# Shaping a minibinder for a gamma-glutamylcyclotransferase family protein

The target is a gamma-glutamylcyclotransferase family protein from Algihabitans, or possibly one domain of it. The binding site spans helices, strands and loops, and the binder is a three-helix protein of 63 residues.

Target sequence: MRVFFYGTLLDTDIRRAVLQDLCDSLTMTPAELPSFRRVTARDSDYPVLVPCPSGRVKGYLADGLDLQGLARAAYFEGAKYHPVQRAVRDSSGQWETAWLFLPVTPRHHANRTRWSLLRWQRQRKRRVLSMTKRWMAEFGARSLVGSDLSWQGRRTLRRLEQDRALAAHSHKGGFSRNTTRGRAAA

Starting binder: MSQEEKDINSAITYLKLLDAFEKGGGKGEKQAKIAKKKLKKLVKKYEDSEKFKEVKEVIEKYL

In silico complex, binder last:
């Protein structure tokens, strides 16, 4: 699998925490993603990509990921990012098709400020690396209590339920004060 | 977290990838087949589970 990294996975320590020994089989080469701008986001330590016709985003093509590696990356990216295919330009000027993770709007509030790996490494990396190690410890079959993955999974399911409730509300015009309990009777 | 709750989280992750592979115009067909095999195993493992029911219904749309 070929994946374009443009954010925190550009950092060697984050990439090791996410992919573990799968990093040893990766080939990383410079590349650029056209027609986007990489910016900071409100309430997030991670970059987002915003469409920008004249924009270019410098990153790396990672070759050698299998399904397990891609699943670990998708788990790391969480509910806010969706894997898509895009054309990127490699260092030789050739176009390559690669997977990358784009933010799922409207959950991301893109700022105008450009995101910089170097600035992020100085200001955010220590905390994010610690959180990433704890987050990635919950991937797969390992038995641990209080997983943030479980919280994100529930958040995804709640969004689906809220969408159904909003459709019912717009048709019927009312809200229940006990929406947090839904159909579950205690 | 129970093993079932972890398997639900894994299933959601594989569903996201499978959806992306199908939208990617044939790219990743080998990986999509592997993801479907993993999801089929989880559906069988939890076929009688009420917690897994909602995820199972979504999985079946991709199989």
């Amino acid at each position: 699998m070929r994946v374009f990294f443009y954010g925190t996975l550009l950092d060697t320590d984050i990439r090791r925490a996410v992919l573990q020994d799968l990093c040893d089989s990766l080939t990383m080469t410079p590349a650029e993603l056209p027609s986007f701008r990489r910016v900071t986001a409100r309430d997030s330590d991670y970059p987002v990509l915003v469409p920008c016709p004249s924009g270019r985003v410098k990153g790396y093509l990672a070759d050698g990921l299998d399904l397990q590696g891609l699943a670990r990356a998708a788990y790391f990216e969480g509910a806010k990012y969706h894997p898509v295919q895009r054309a990127v330009r490699d260092s030789s000027g050739q176009w390559e098709t690669a997977w990358l993770f784009l933010p799922v709007t409207p959950r991301h509030h893109a700022n105008r400020t450009r995101w910089s790996l170097l600035r992020w490494q100085r200001q955010r990396k220590r905390r994010v690396l610690s959180m990433t190690k704890r987050w990635m410890a919950e991937f797969g079959a390992r038995s641990l209590v209080g997983s943030d993955l479980s919280w994100q999974g529930r958040r995804t399911l709640r969004r689906l339920e809220q969408d159904r409730a909003l459709a019912a509300h717009s048709h019927k015009g009312g809200f229940s004060r006990n929406t947090t309990r839904g159909r579950a009777a205690a | 977290m129970s093993q079932e709750e972890k398997d639900i989280n894994s299933a959601i992750t594989y569903l996201k990838l499978l959806d992306a592979f199908e939208k990617g115009g044939g790219k990743g067909e080998k990986q999509a087949k592997i993801a479907k095999k993993k999801l089929k195993k989880l559906v069988k493992k939890y076929e009688d589970s009420e917690k897994f029911k909602e995820v199972k219904e979504v999985i079946e749309k991709y199989l």

At the outset, binder helix 1 lies along the target's Leu70, Ala71, Ala74 and Trp99. Helix 2 meets the target's Met1 and Leu67, and helix 3 its Leu157.

All structures and binding changes here come from calculations on predicted interfaces, not from measurements. Each round alters the template, meaning the best design so far, and is compared with it.

## The faces of helices 1 and 2

Q: What do N9F and A20L, both in helix 1, do in round 1?

A: The pair is disfavored by the calculation and is dropped. Binder Asn9 originally rests against target Leu149, and binder Ala20 against target Pro83 and Trp99. The variant has no reliable placement on the target. Added bulk may be the trouble, but neither change can be singled out.

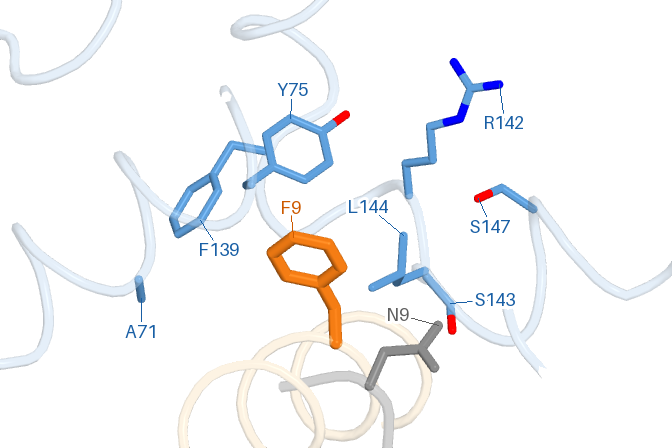
N9F near target Tyr75, Phe139 and Leu144, with the old side chain gray, the new one orange and target residues blue. Each close-up shows one of several predicted models, with close polar atoms joined by dashes; a bond that most other predictions lack is treated as absent in the text.

Q: How does Q31L, in helix 2, fare in round 2?

A: Predicted affinity is essentially unchanged, so Gln31 stays. Glutamine touches the target's Met1 and Leu67, whereas leucine keeps only Met1. A more hydrophobic side chain brings no evident reward here.

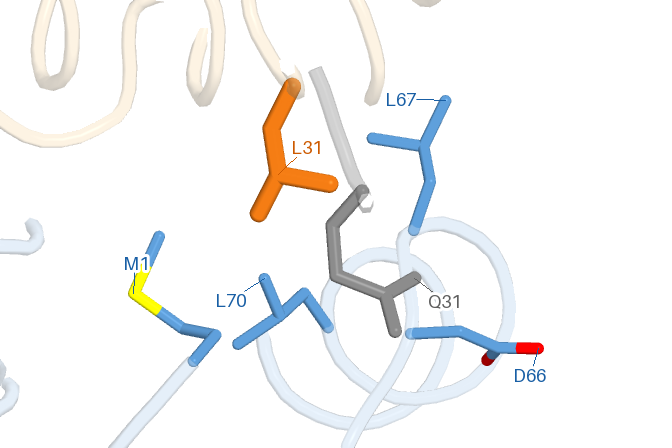
Q31L with target Met1, Leu67 and Leu70.

Q: What happens when round 3 combines F21H in helix 1 with E54D in helix 3?

A: Together they are expected to hurt, and the template stands. Binder Phe21 sits among target Met1, Leu70 and Trp99, while binder Glu54 leans on target Leu157. The variant's position is uncertain. Polar histidine plausibly suits that greasy patch poorly, though the shorter aspartate could also contribute.

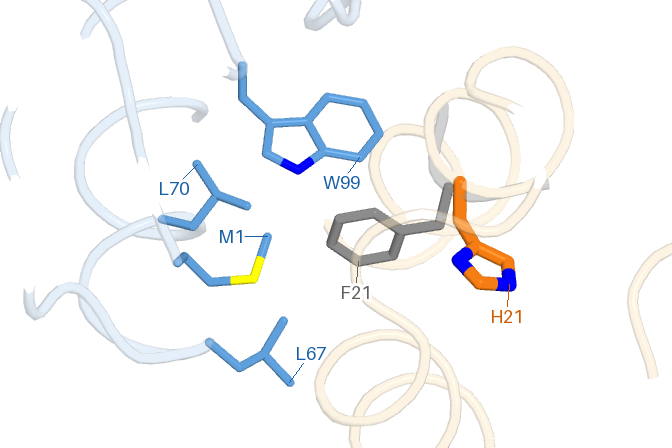
F21H, overlaid on the earlier design's pose, with target Met1, Leu70 and Trp99.

Q: What comes of A20Y in round 4?

A: It is predicted to impair binding, and alanine is retained. Ala20's methyl group fits against the target's Pro83 and Trp99, but with tyrosine no dependable arrangement emerges. Both larger residues tried here accompany that problem, suggesting limited room.

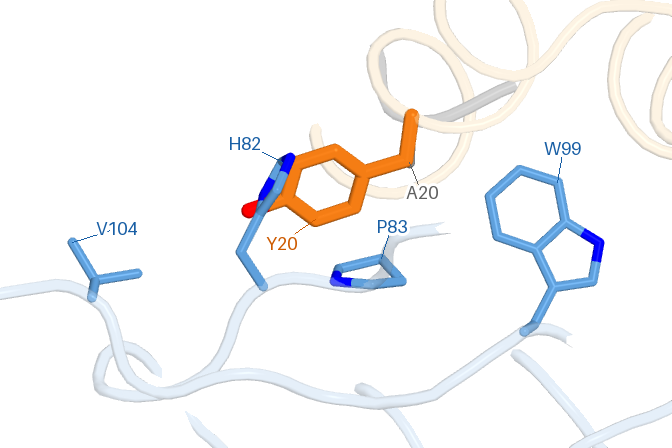
A20Y, overlaid on the earlier design's pose, with target His82, Pro83 and Trp99.

Q: Does S10T, in helix 1, matter in round 5?

A: The calculation is indifferent, and the change is left behind. Serine has no consistent partner, and threonine only grazes target Gly140. New contacts elsewhere, including a hydrogen bond from binder Asp19 to target His82, bring no net benefit.

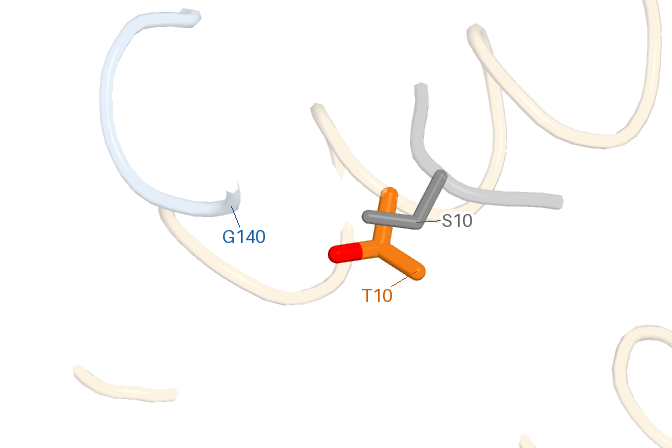
S10T with target Gly140.

Q: How do Y14V and G24T, both in helix 1, perform in round 6?

A: Predicted binding holds level, and neither is kept. Val14 gives up tyrosine's contacts with target Leu67 and Ala71. Thr24 settles against target Gln85 and Trp99, which glycine only brushes. A loss and a gain may be cancelling.

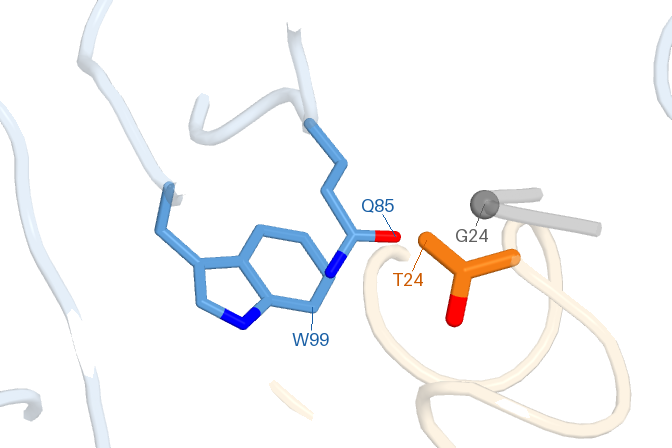
G24T with target Gln85 and Trp99, the old binder overlaid on the new pose.

Q: What do E5D and G24Q, also in helix 1, bring in round 7?

A: Predicted affinity increases, and this variant becomes the template. Neither acidic residue at position 5 holds a steady contact, but Gln24 lies against target Gln85 and Trp99. Binder Asn9 also gains a hydrogen bond to the backbone of target Ala141. Glutamine's reach and its better helix-forming tendency than glycine may help, although neither change is tested alone.

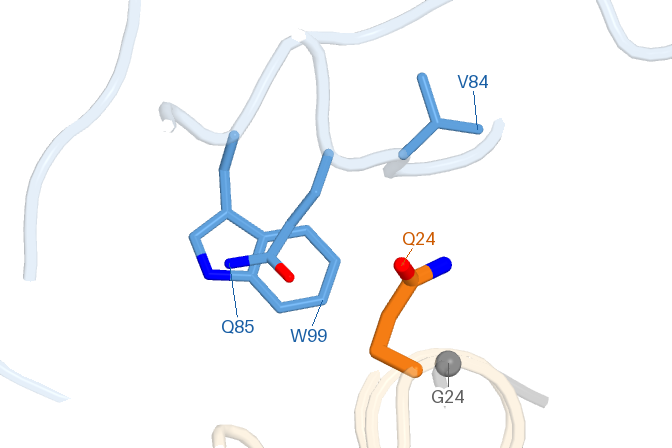
G24Q with target Gln85 and Trp99, the old binder overlaid on the new pose.

Q: How does N9F do by itself in round 8?

A: The change is predicted to destabilize the complex, so Asn9 remains. In this template, asparagine hydrogen-bonds to the backbone of target Glu138 and Ala141. Phenylalanine instead presses against target Tyr75, Phe139 and Gly140. Its ring cannot replace those hydrogen bonds, which probably outweighs the new packing.

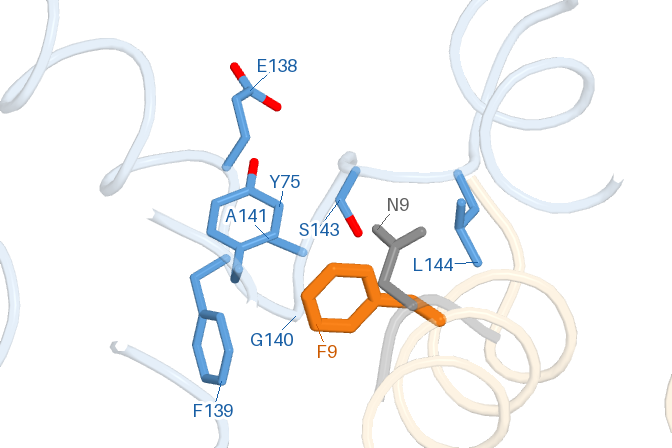
N9F with target Tyr75, Glu138, Phe139 and Ala141.

## Helix 2 and the binder's N-terminus

Q: What is the effect of G28F, in helix 2, in round 9?

A: It is expected to help greatly and joins the template. Glycine makes no lasting contact, whereas phenylalanine reaches the target's Met1, Gln85 and Trp99. The broad ring likely fills vacant space and shields the methionine and tryptophan from water.

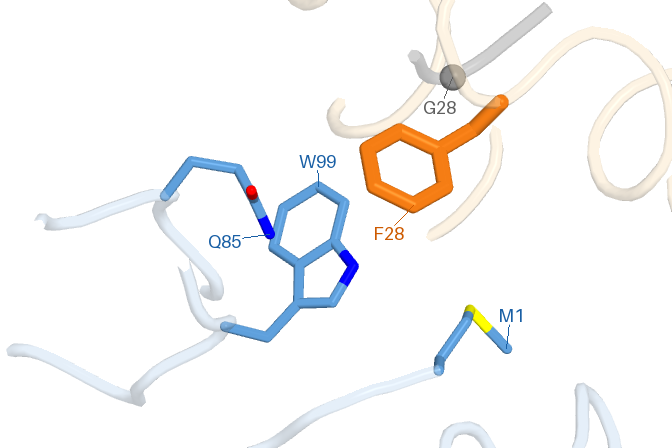
G28F with target Met1, Gln85 and Trp99.

Q: And K38I, further along helix 2, in round 10?

A: This change is favored by the calculation and is carried forward. Lysine and isoleucine both only skim target Leu67, so the contacts do not explain the gain. Removing a charge beside a hydrophobic residue is one possibility.

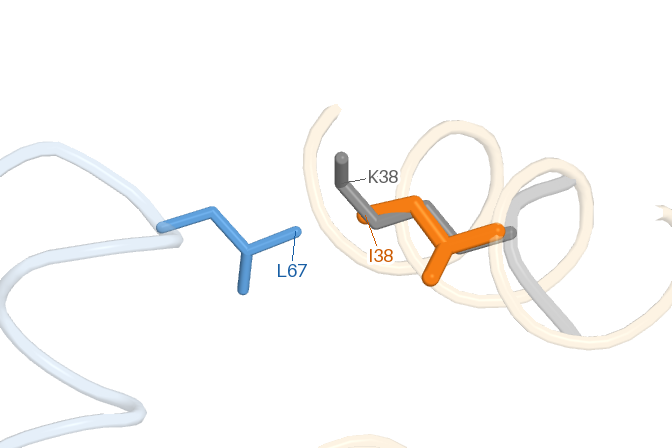
K38I with target Leu67.

Q: What does S2Y, in the binder's opening loop, do in round 11?

A: Predicted affinity stays much the same, and Ser2 is kept. Serine lightly touches target Ser143, Val145 and Gly146, while tyrosine lies against target Arg142 and Leu144. Meanwhile, binder Ser10 loses a hydrogen bond to target Gly140, perhaps offsetting the added packing.

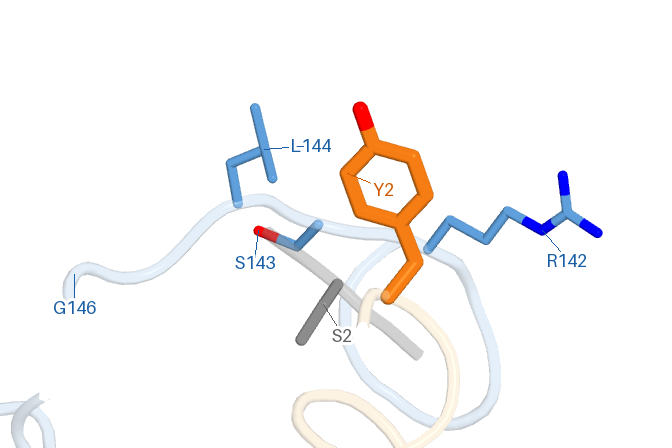
S2Y with target Arg142, Ser143, Leu144 and Gly146.

Q: What follows from F28I in round 12?

A: Predicted affinity decreases, so the template keeps Phe28. The ring spans target Met1, Gln85 and Trp99, but isoleucine scarcely reaches Trp99. Set beside glycine's showing, this suggests that the position needs size and reach as well as hydrophobicity.

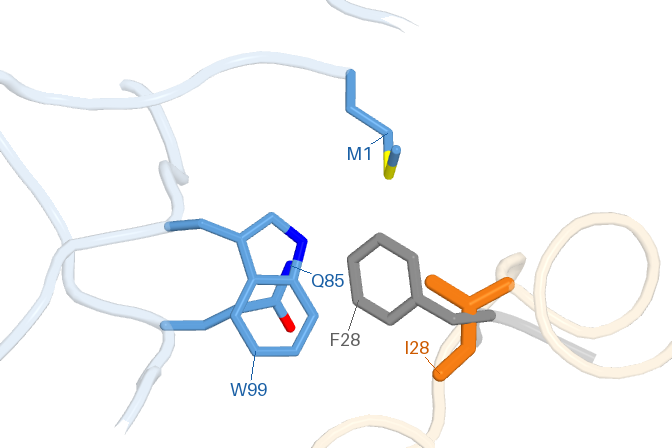
F28I with target Met1, Gln85 and Trp99.

## Along helices 1 and 3

Q: How does K6A, early in helix 1, turn out in round 13?

A: It is predicted to leave binding about the same and is not adopted. Lysine hydrogen-bonds to the backbone of target Ala137 and Arg142 and nestles along the adjoining loop. Alanine retains only faint contacts. Lysine's many interactions apparently add little, perhaps because pinning down a flexible, charged side chain has its own cost.

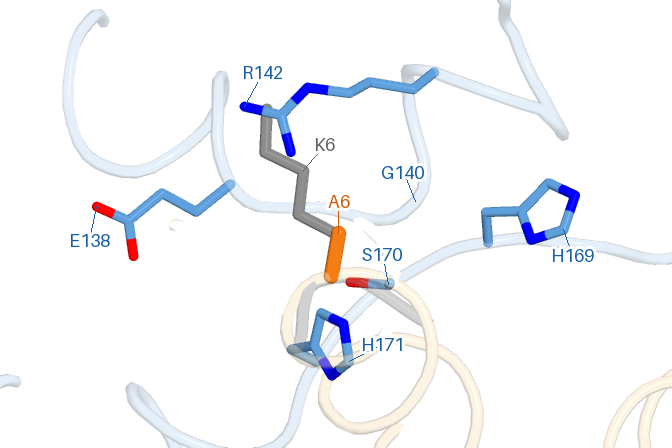
K6A with target Glu138, Gly140 and Arg142, the old binder overlaid on the new pose.

Q: What about K23R, late in helix 1, in round 14?

A: The calculation shows no real preference, so Lys23 stays. Lysine hardly meets target Asp163, while arginine hydrogen-bonds to its backbone. Binder Lys51 loses its packing against target Ser147, however, which may cancel any benefit.

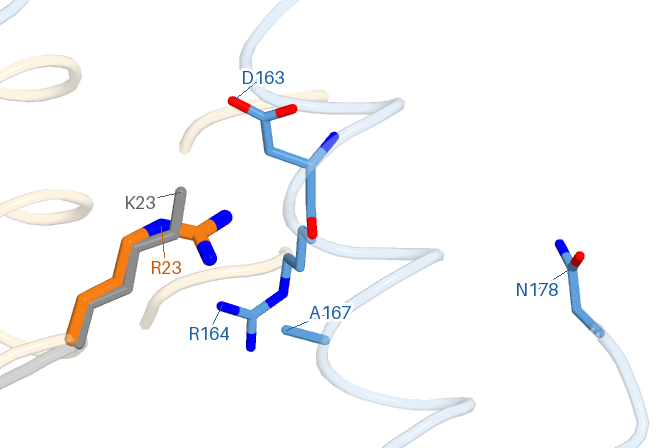
K23R with target Asp163 and Arg164.

Q: What does T13H, midway along helix 1, do in round 15?

A: It is predicted to impair binding severely and is discarded. Threonine tucks among target Ala71, Ala74, Tyr75 and Phe139, but histidine retains only Tyr75. Binder Asn9 and Ser10 also lose hydrogen bonds to the backbone of target Glu138 and Gly140. The ring seems too large for this recess, disturbing its neighbours.

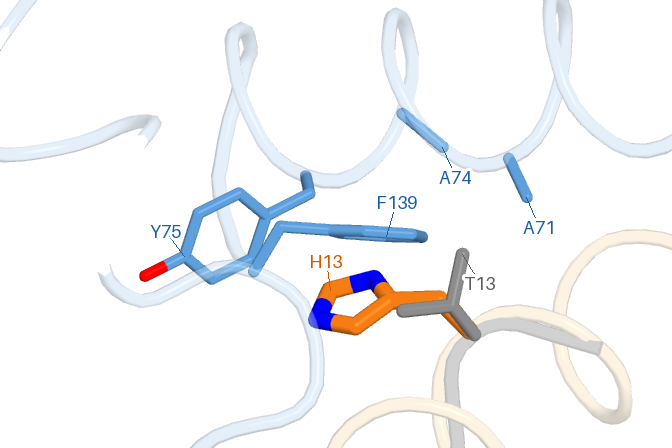
T13H with target Ala71, Ala74, Tyr75 and Phe139.

Q: How does Y62W, at the end of helix 3, compare in round 16?

A: It is expected neither to help nor to hurt, and the template is unchanged. Tyrosine hydrogen-bonds to the backbone of target Leu160 and rests on target Arg164. Tryptophan lies against both without that bond, apparently an even trade.

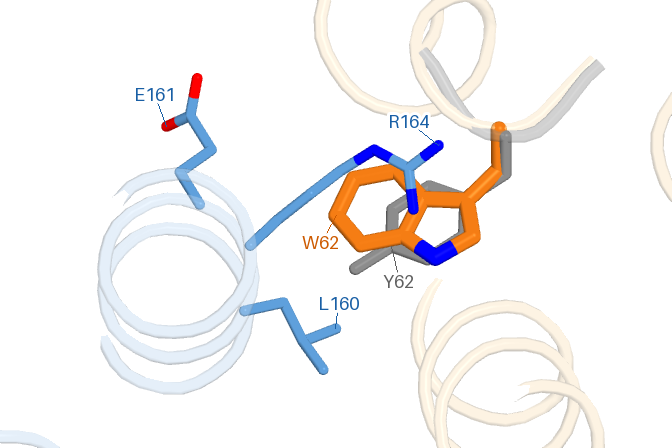
Y62W with target Leu160 and Arg164.

Q: What results from L17F, in helix 1, in round 17?

A: The calculation strongly disfavors it, so Leu17 stays. Leucine fits against target Leu70, Ala71 and Ala74. Phenylalanine loses Ala71 and reaches target Pro83 and Phe101. Binder Asn9 loses its hold on target Tyr75 and Glu138, and binder Thr13 on target Phe139. The larger ring probably nudges helix 1 out of its seat.

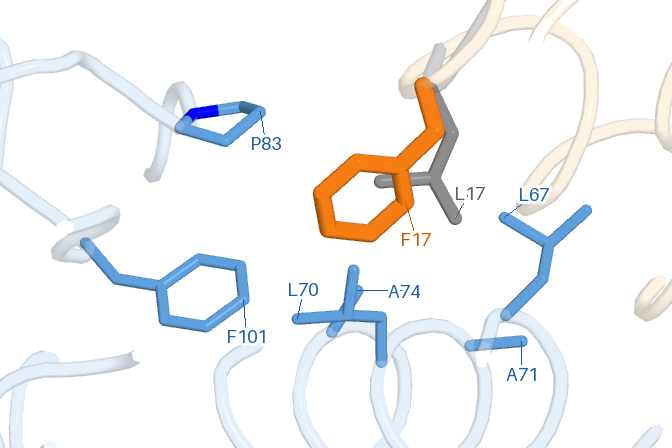
L17F with target Leu70, Ala71, Ala74, Pro83 and Phe101.

## The whole interface

The best design is the template from round 10, carrying E5D, G24Q, G28F and K38I. Its interface is modelled with confidence, and it is predicted to bind far better than the starting binder.

Final binder: MSQEDKDINSAITYLKLLDAFEKQGGKFEKQAKIAKKILKKLVKKYEDSEKFKEVKEVIEKYL

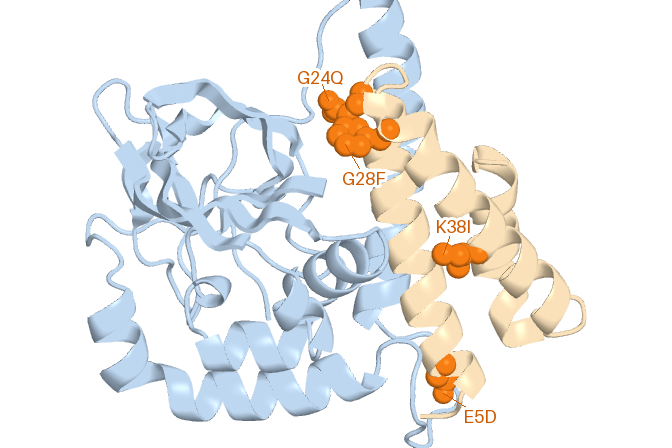
The final complex, with the target pale blue, the binder pale orange and side chains that differ from the start as orange spheres.

The predictions favor a closely fitted helix 1. On the binder, that means polar Asn9 for the target's loop backbone, compact Thr13 and aliphatic Leu17 against the target helix bearing Ala71 and Ala74, and small Ala20 beside target Pro83 and Trp99. Bulky rings at these positions are best avoided. Hydrophobic Phe21 also looks worth keeping, though it is changed only in a pair.

Added bulk is favored at binder position 28, where an aromatic ring covers the target's Met1, Gln85 and Trp99. The calculation also prefers isoleucine to lysine at binder position 38, and favors Gln24 together with Asp5. The substitutions tried at binder positions 2, 6, 10, 23, 31 and 62 make little predicted difference. Overall, the predictions favor filling the space by target Trp99 from helix 2 while leaving the snug middle of helix 1 undisturbed.